An arginine on one of the helices of a cyclase from Lysobacter sp. stood out at the site studied here, because it offered a binder both a positive charge and a long arm to lie against. The binder was a nanobody of 118 residues, numbered sequentially along its chain. All structures and binding outcomes described here were predicted by computer, and none was measured.

Target sequence: MHNEYIQVRYRVRDYARWRAVFDDDTVHQRKADVFVRHVLHDEKDPNQITLIAQIKNRAGPVSLSRRKNLDELIEKAGVLRDTVRYRWLGER

Starting nanobody: QVQLQESGGGLVQAGGSLRLSCAASGSFFNILGIGWYRQAPGKEREFVAAILTDGSTDYADSVKGRFTISRDNAKNTVYLQMNSLKPEDTAVYYCAVERLFRTRKDYWGQGTQVTVSS

Folding the sequences together gives this model.
């Protein structure tokens, strides 16, 4: 497995609701070779989420964004779309 | 604010080839790559191929081995080489910016028509 990572940050309306939807989605993440290693939230703001995922290549996370039900999933999870930020990270 | 313009479509007989172009201009902030999508009459728009900023590529199963996506960074242009064309490849082809959390509300240009006759 390649030593590449993606950090994704976004705000959600409600952590518990987001977490349930997120946990149900892990099968699809694994099929796209996206392996979430850390699920974090800001210490003072539990609705500010940070994910760190190990990836095989950058196409994996992008393929998850092409899913037909993505809009439904984002709405169900309560992700504030305008807050999504990401950063490619490496390991030496 | 990336602006994309498709070209290169046309009418071709089955087994033939076409090369589509996607010229890109504007701000490239926060993009992951450029992809090609297609929509046939009465069907939903579907993914065809993408090339990412690191040069990696992805293809739909239905086009693997027949289509090749490539990029000319000097011209800010992405190409889709389509070989061994089949009537089921008939569609309007669109290029689009690849992003995380992409939505159906992303604006698509007018596209370029590809018609493959049997």
């Amino acid at each position: 497995m390649h030593n590449e990572y993606i950090q994704v940050r976004y705000r959600v309306r409600d952590y518990a609701r987001w977490r349930a939807v997120f946990d149900d989605d892990t099968v699809h993440q694994r099929k796209a070779d996206v392996f979430v290693r850390h699920v974090l939230h800001d210490e003072k703001d539990p609705n500010q989420i940070t994910l760190i995922a190990q990836i095989k290549n950058r196409a994996g996370p992008v393929s998850l964004s092409r899913r037909k039900n993505l809009d439904e999933l984002i709405e169900k999870a309560g992700v504030l779309r305008d807050t999504v930020r990401y950063r490619w990270l490496g390991e030496r | 604010q990336v602006q994309l313009q498709e070209s290169g479509g046309g009418l071709v007989q089955a087994g033939g080839s076409l090369r589509l172009s996607c010229a890109a201009s504007g701000s490239f902030f926060n993009i992951l790559g450029i992809g090609w999508y297609r929509q046939a009459p009465g069907k939903e728009r579907e993914f065809v191929a993408a090339i990412l900023t690191d040069g990696s590529t992805d293809y739909a199963d239905s086009v693997k081995g027949r289509f090749t996506i490539s990029r000319d960074n000097a011209k800010n242009t992405v190409y889709l080489q389509m070989n061994s064309l089949k009537p089921e490849d008939t569609a309007v082809y669109y290029c689009a910016v690849e992003r995380l959390f992409r939505t159906r509300k992303d604006y698509w240009g007018q596209g370029t028509q590809v018609t493959v006759s049997s």

That arginine, Arg66, formed salt bridges with the nanobody's Asp58 and Glu98 and lay against its framework residues Tyr37 and Phe47. Nearby, CDR2 covered the target's Arg58, Ala59 and Val62, CDR1 met the strand residues Tyr86 and Trp88, and CDR3 reached a largely nonpolar patch around Ile74 and Val84. Each candidate was built on the current lead, initially this starting design, and compared with it.

The E98T variant was predicted to lose affinity. Glu98, in CDR3, had rested on the target's Val62 while pairing with Arg66, and with threonine there the nanobody had no reliable placement. A short, neutral side chain cannot form that salt bridge, which probably accounted for the loss.

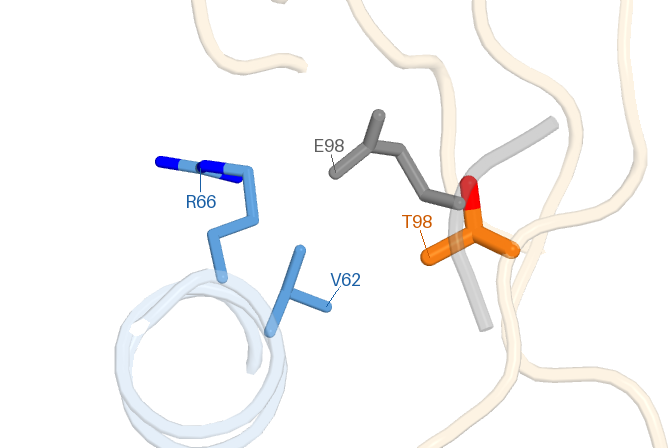
E98T beside the target's Val62 and Arg66, with the old side chain gray, the new one orange and target residues blue. Throughout, dashed lines are the polar contacts of just the one model drawn; the text follows the consensus of the predictions, so the two can differ.

When D54Y and D58G were introduced together in CDR2, the modelled complex was weaker. Asp54 had paired with the target's Arg58, although it also sat near the like-charged Glu4, and Asp58 had paired with Arg66. No dependable binding geometry emerged. Removing acidic partners from both arginines was a plausible cause, but the two changes could not be judged separately.

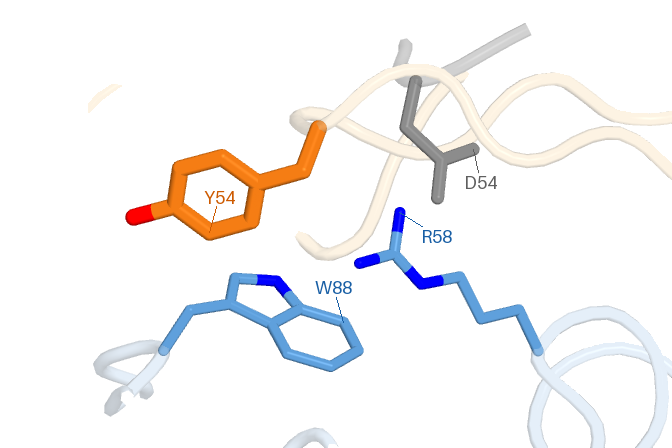
D54Y with the target's Arg58 and Trp88.

For the L52R variant, predicted affinity fell relative to the current lead. Leu52, in CDR2, had lain across the target's Arg58, Ala59 and Val62, and the variant's position on the target was uncertain. Arginine presumably suited this spot poorly, bringing positive charge to a nonpolar contact flanked by the target's own arginines.

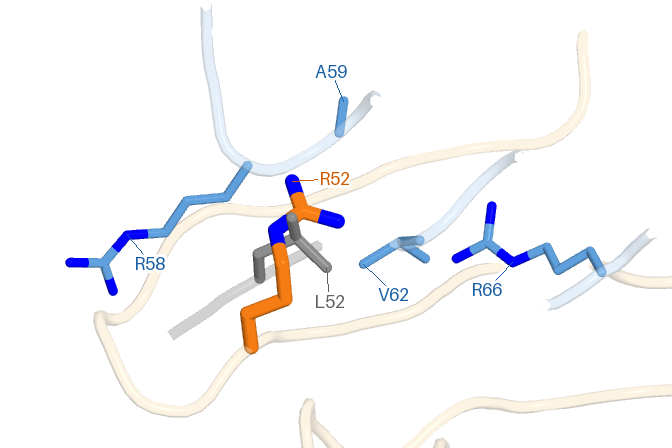
L52R among the target's Arg58, Ala59, Val62 and Arg66.

The L100N variant lost affinity in the prediction. Leu100, in CDR3, had nestled against the target's Val8, Pro61 and Tyr86, whereas the asparagine version could not be placed with confidence. An amide is costly to strip of water, and this hydrophobic surface probably offered little in return.

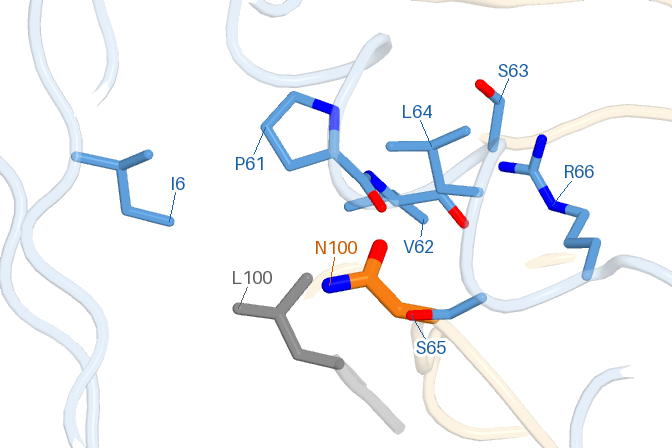
L100N laid onto the earlier design's pose, near the target's Ile6, Pro61, Val62 and Ser65.

With F29S and F101W introduced together, the computed complex was much tighter, and this candidate became the current lead. Position 29, in CDR1, made no lasting target contact as either residue. In CDR3, Trp101 met the target's Tyr10, Ile74 and Val84, just as phenylalanine had. Elsewhere, the nanobody's Asp54 and Ser56 gained hydrogen bonds to the backbone of Arg58 and Ala59, respectively, and Ser56 settled against Asn57, while Asn30 stopped leaning on Tyr86. The larger ring may have filled the patch better, but neither change was tested alone.

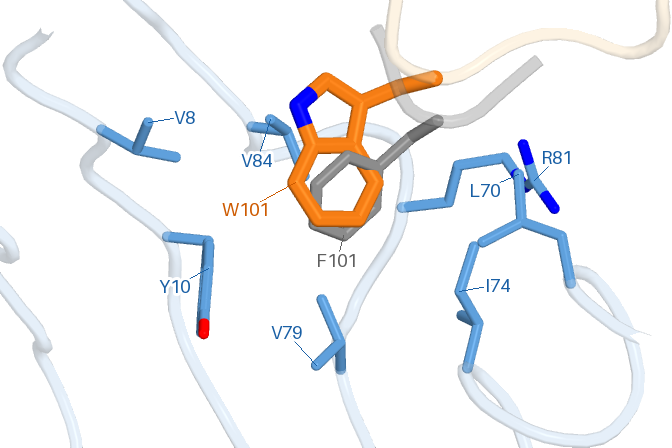
F101W among the target's Val8, Tyr10, Ile74, Arg81 and Val84.

For the variant combining A50V and L52V in CDR2, expected affinity fell sharply. Ala50 had only grazed the target's Arg66, while Leu52 had covered Arg58, Ala59 and Val62. No convincing complex was found. Valine might have been too bulky at position 50, too short at 52, or both.

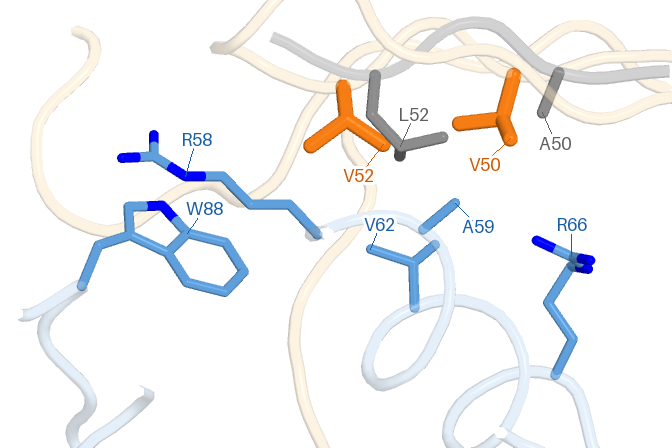
A50V and L52V near the target's Arg58, Ala59, Val62 and Arg66.

The K105Q variant was predicted to keep roughly the same affinity. Neither lysine nor glutamine at this CDR3 position touched the target consistently, which fitted the neutral result. The current lead retained its lysine.

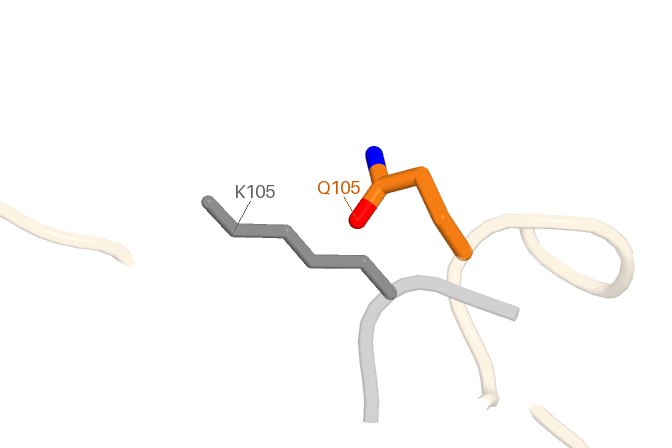
K105Q, with no target residue close enough to be drawn.

When D54H was introduced, the modelled complex was far weaker. The nanobody's Asp54 had rested against the target's Arg58 and hydrogen-bonded to its backbone, and the histidine variant lacked a trustworthy placement. Histidine would have eased any repulsion from the target's Glu4, so the result suggested that a compact acid beside Arg58 mattered more.

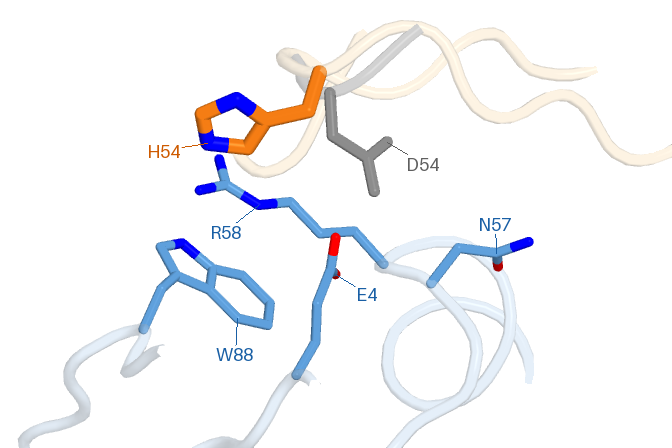
D54H laid onto the earlier design's pose, near the target's Glu4, Asn57, Arg58 and Trp88.

For the S56M variant, computed affinity dropped steeply. Ser56, in CDR2, had tucked against the target's Asn57 and hydrogen-bonded to the backbone of Ala59. With methionine, the binding arrangement was unresolved. A long side chain without a hydroxyl probably could not reproduce so close and polar a contact.

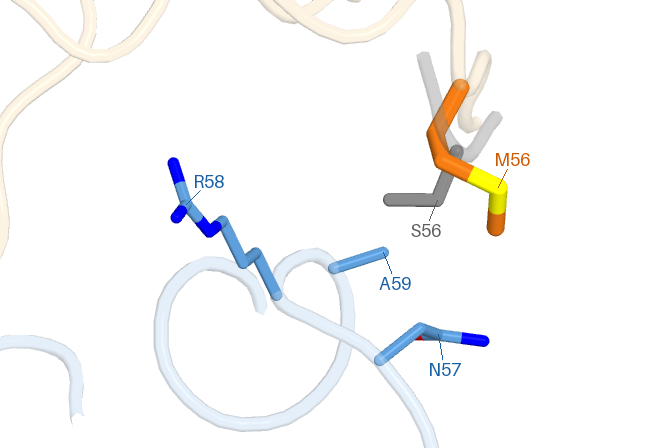
S56M next to the target's Asn57, Arg58 and Ala59.

The T103I variant gained affinity in the prediction and became the current lead. Thr103, in CDR3, had made no regular contact with the target, but isoleucine lay against Arg81. A backbone hydrogen bond to the target's Ser65 also passed from the nanobody's Arg99 to Trp101. The nonpolar stretch of an arginine can support a hydrocarbon side chain, and this added contact may have helped seat the loop.

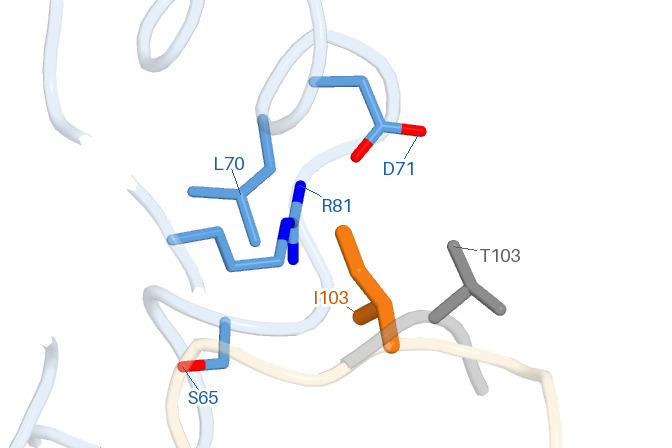
T103I near the target's Ser65, Leu70, Asp71 and Arg81.

When K105Q was introduced again, now alongside Ile103, the predicted complex was much weaker. The nanobody's Lys105 still had no persistent target contact, yet this time the variant could not be positioned reliably. The contacts did not explain why a previously neutral change had become so costly.

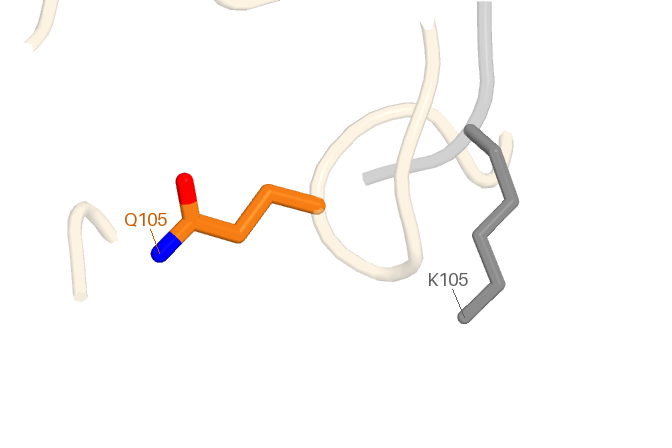
K105Q laid onto the earlier design's pose, with no target residue near enough to be drawn.

For the L100G variant, modelled affinity fell a long way. In the current lead, Leu100 sat among the target's Pro61, Val62, Tyr86 and Trp88, and glycine left no well-defined complex. Together with the asparagine result, this suggested that the position needed hydrophobic bulk, although glycine may also have loosened CDR3.

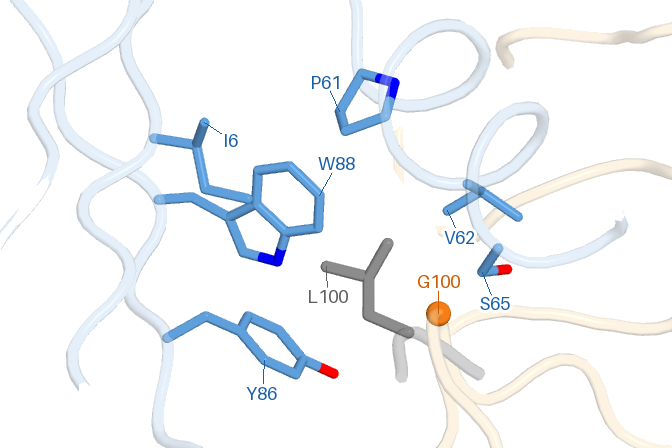
L100G amid the target's Ile6, Pro61, Val62, Tyr86 and Trp88.

The T53R variant was predicted to lose much of its affinity. Thr53, in CDR2, had hydrogen-bonded to the target's Arg58, whereas arginine found no stable partner. Farther away, the nanobody's Trp101 lost contact with Tyr10, and the backbone bond to Ser65 reverted to Arg99. Replacing a hydrogen-bond acceptor with a positive charge beside Arg58 was the likeliest difficulty.

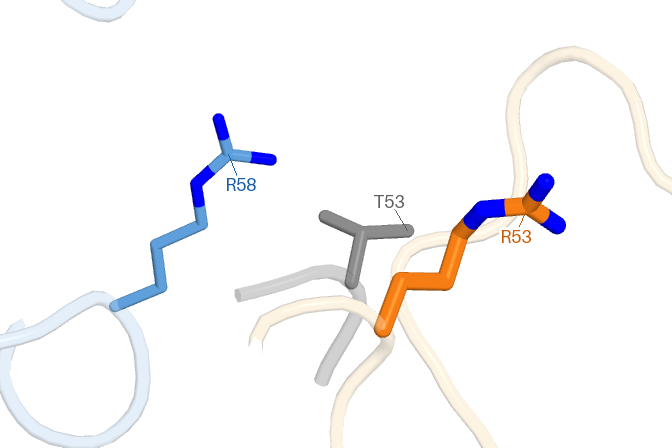
T53R and the target's Arg58.

When R99L was introduced in CDR3, the computed complex was far weaker. Arg99 had only brushed the target's Ser65, yet the leucine variant had no credible placement. So slight a contact did not account for the result, and the arginine may instead have supported the shape of the loop.

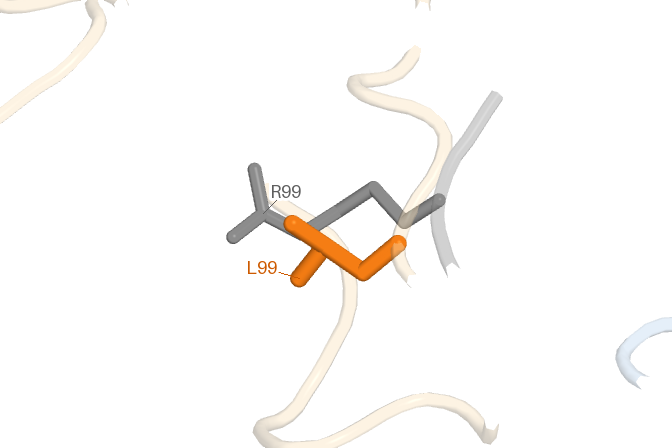
R99L, with no target residue within drawing range.

For the W101V variant, predicted affinity fell markedly. The nanobody's Trp101 had spanned the target's Val8, Tyr10, Ile74 and Val84, with backbone hydrogen bonds to Ser65 and Arg81. Valine touched Ile74, Arg81 and Val84 but lost the rest, and the nanobody shifted. CDR1 gained contacts with the target's Val84, Arg85 and Tyr86, while Leu52 left Ala59 and Thr53 released Arg58. Valine seemed too small to replace the ring.

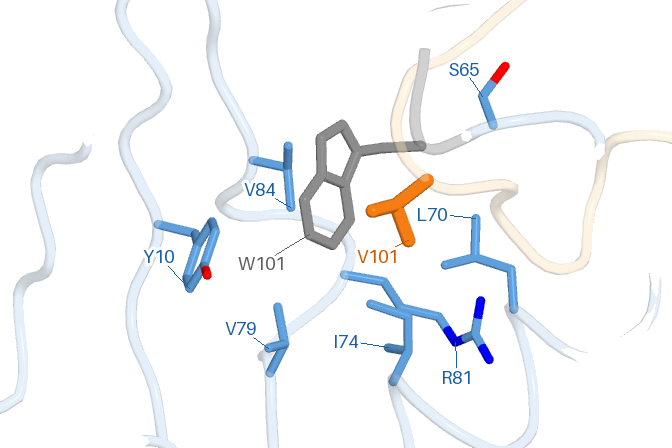
W101V surrounded by the target's Tyr10, Ser65, Ile74, Arg81 and Val84.

The W101A variant lost affinity in the model. Alanine kept the backbone hydrogen bond to the target's Ser65 but none of tryptophan's nonpolar contacts, again pointing to the value of a large ring. The loss was milder than with valine, so size alone could not explain both results. The displacement seen with valine may have carried its own cost.

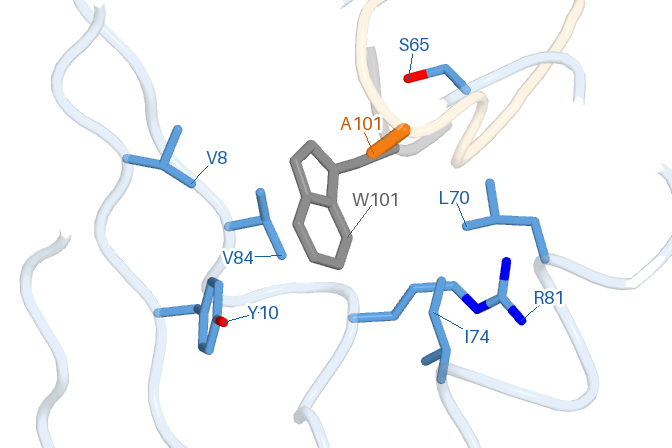
W101A near the target's Val8, Tyr10, Ser65, Ile74 and Val84.

When L32M was introduced in CDR1, the predicted complex was weaker. Leu32 had touched the target's Val62 and Trp88, and methionine kept both while adding Tyr86. Some neighboring contacts were gained too, including a backbone hydrogen bond from the nanobody's Asn30 to Tyr86. However, its Glu44 lost a salt bridge with Lys68, Tyr37 no longer lay against Arg66, and Leu100 left Val62. These distant losses may have outweighed the local gains.

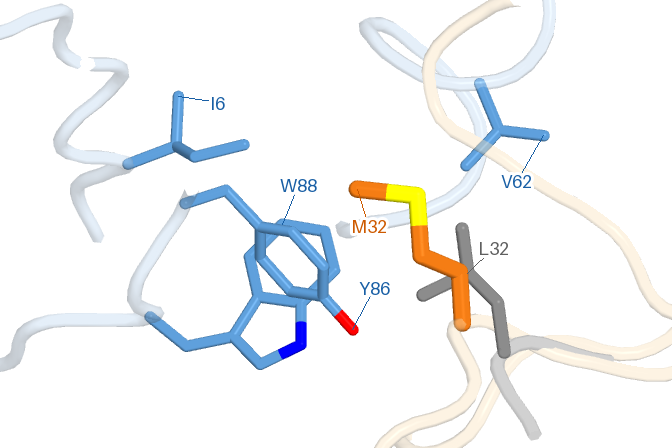
L32M beside the target's Ile6, Val62, Tyr86 and Trp88.

For the L32D variant, computed affinity rose, and it became the current lead. Aspartate gave up leucine's contact with the target's Val62 but lay against both Tyr86 and Trp88 and hydrogen-bonded to each. The nanobody's Leu100 reached Ile6, Trp101 bonded to the backbone of Arg81, and Arg99 regained its bond to Ser65, while Tyr37 left Arg66 and Glu98 left Val62. The tyrosine hydroxyl and tryptophan NH can both donate hydrogen bonds to a carboxylate, which probably gave aspartate an advantage over leucine and methionine.

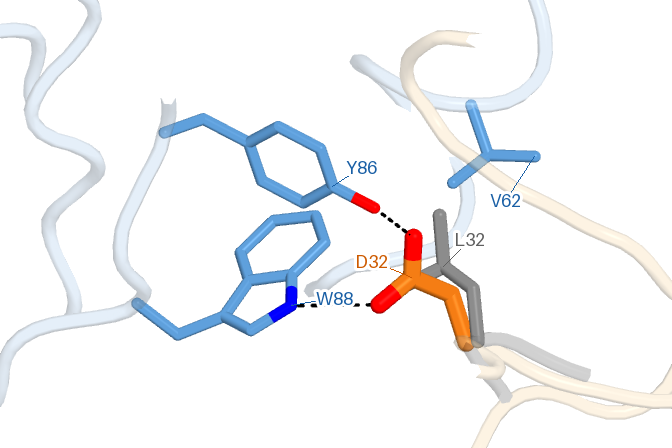
L32D beside the target's Val62, Tyr86 and Trp88.

This candidate was the best overall, carrying F29S, L32D, F101W and T103I. Its interface was modelled with confidence, and its predicted binding was far stronger than that of the starting design.

Final nanobody: QVQLQESGGGLVQAGGSLRLSCAASGSFSNIDGIGWYRQAPGKEREFVAAILTDGSTDYADSVKGRFTISRDNAKNTVYLQMNSLKPEDTAVYYCAVERLWRIRKDYWGQGTQVTVSS

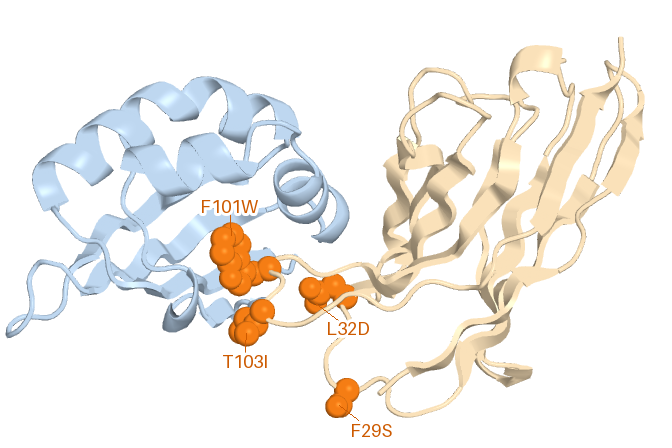
The whole final complex, with the target pale blue, the nanobody pale orange and the side chains that differ from the start shown as orange spheres.

For this target, the predictions favored a hydrophobic CDR3 anchor surrounded by polar contacts. The anchor consisted of leucine at binder position 100, against the target's Ile6, Pro61, Val62, Tyr86 and Trp88, and a large aromatic at 101, against Ile74, Arg81 and Val84. Isoleucine was preferred to threonine at 103, although its contact with Arg81 was not among those of the final interface. At binder position 32, an aspartate able to accept hydrogen bonds from Tyr86 and Trp88 fared better than the nonpolar residues tried.

Facing the target's basic helical surface, the predictions favored keeping the nanobody's Glu98 and Asp58 for Arg66, though Asp58 was never changed alone. They also favored Leu52 over Val62, with the small polar residues Thr53, Asp54 and Ser56 along the target's Asn57 to Ala59. The framework's Glu44 and Phe47 completed the interface at Lys68 and Arg66 but went untested. The changes to avoid were positive charge near the target's Arg58, bulk at binder positions 54 and 56, and a smaller or polar anchor. The nanobody's Arg99 and Lys105 were also best left alone, despite how little their side chains touched the target.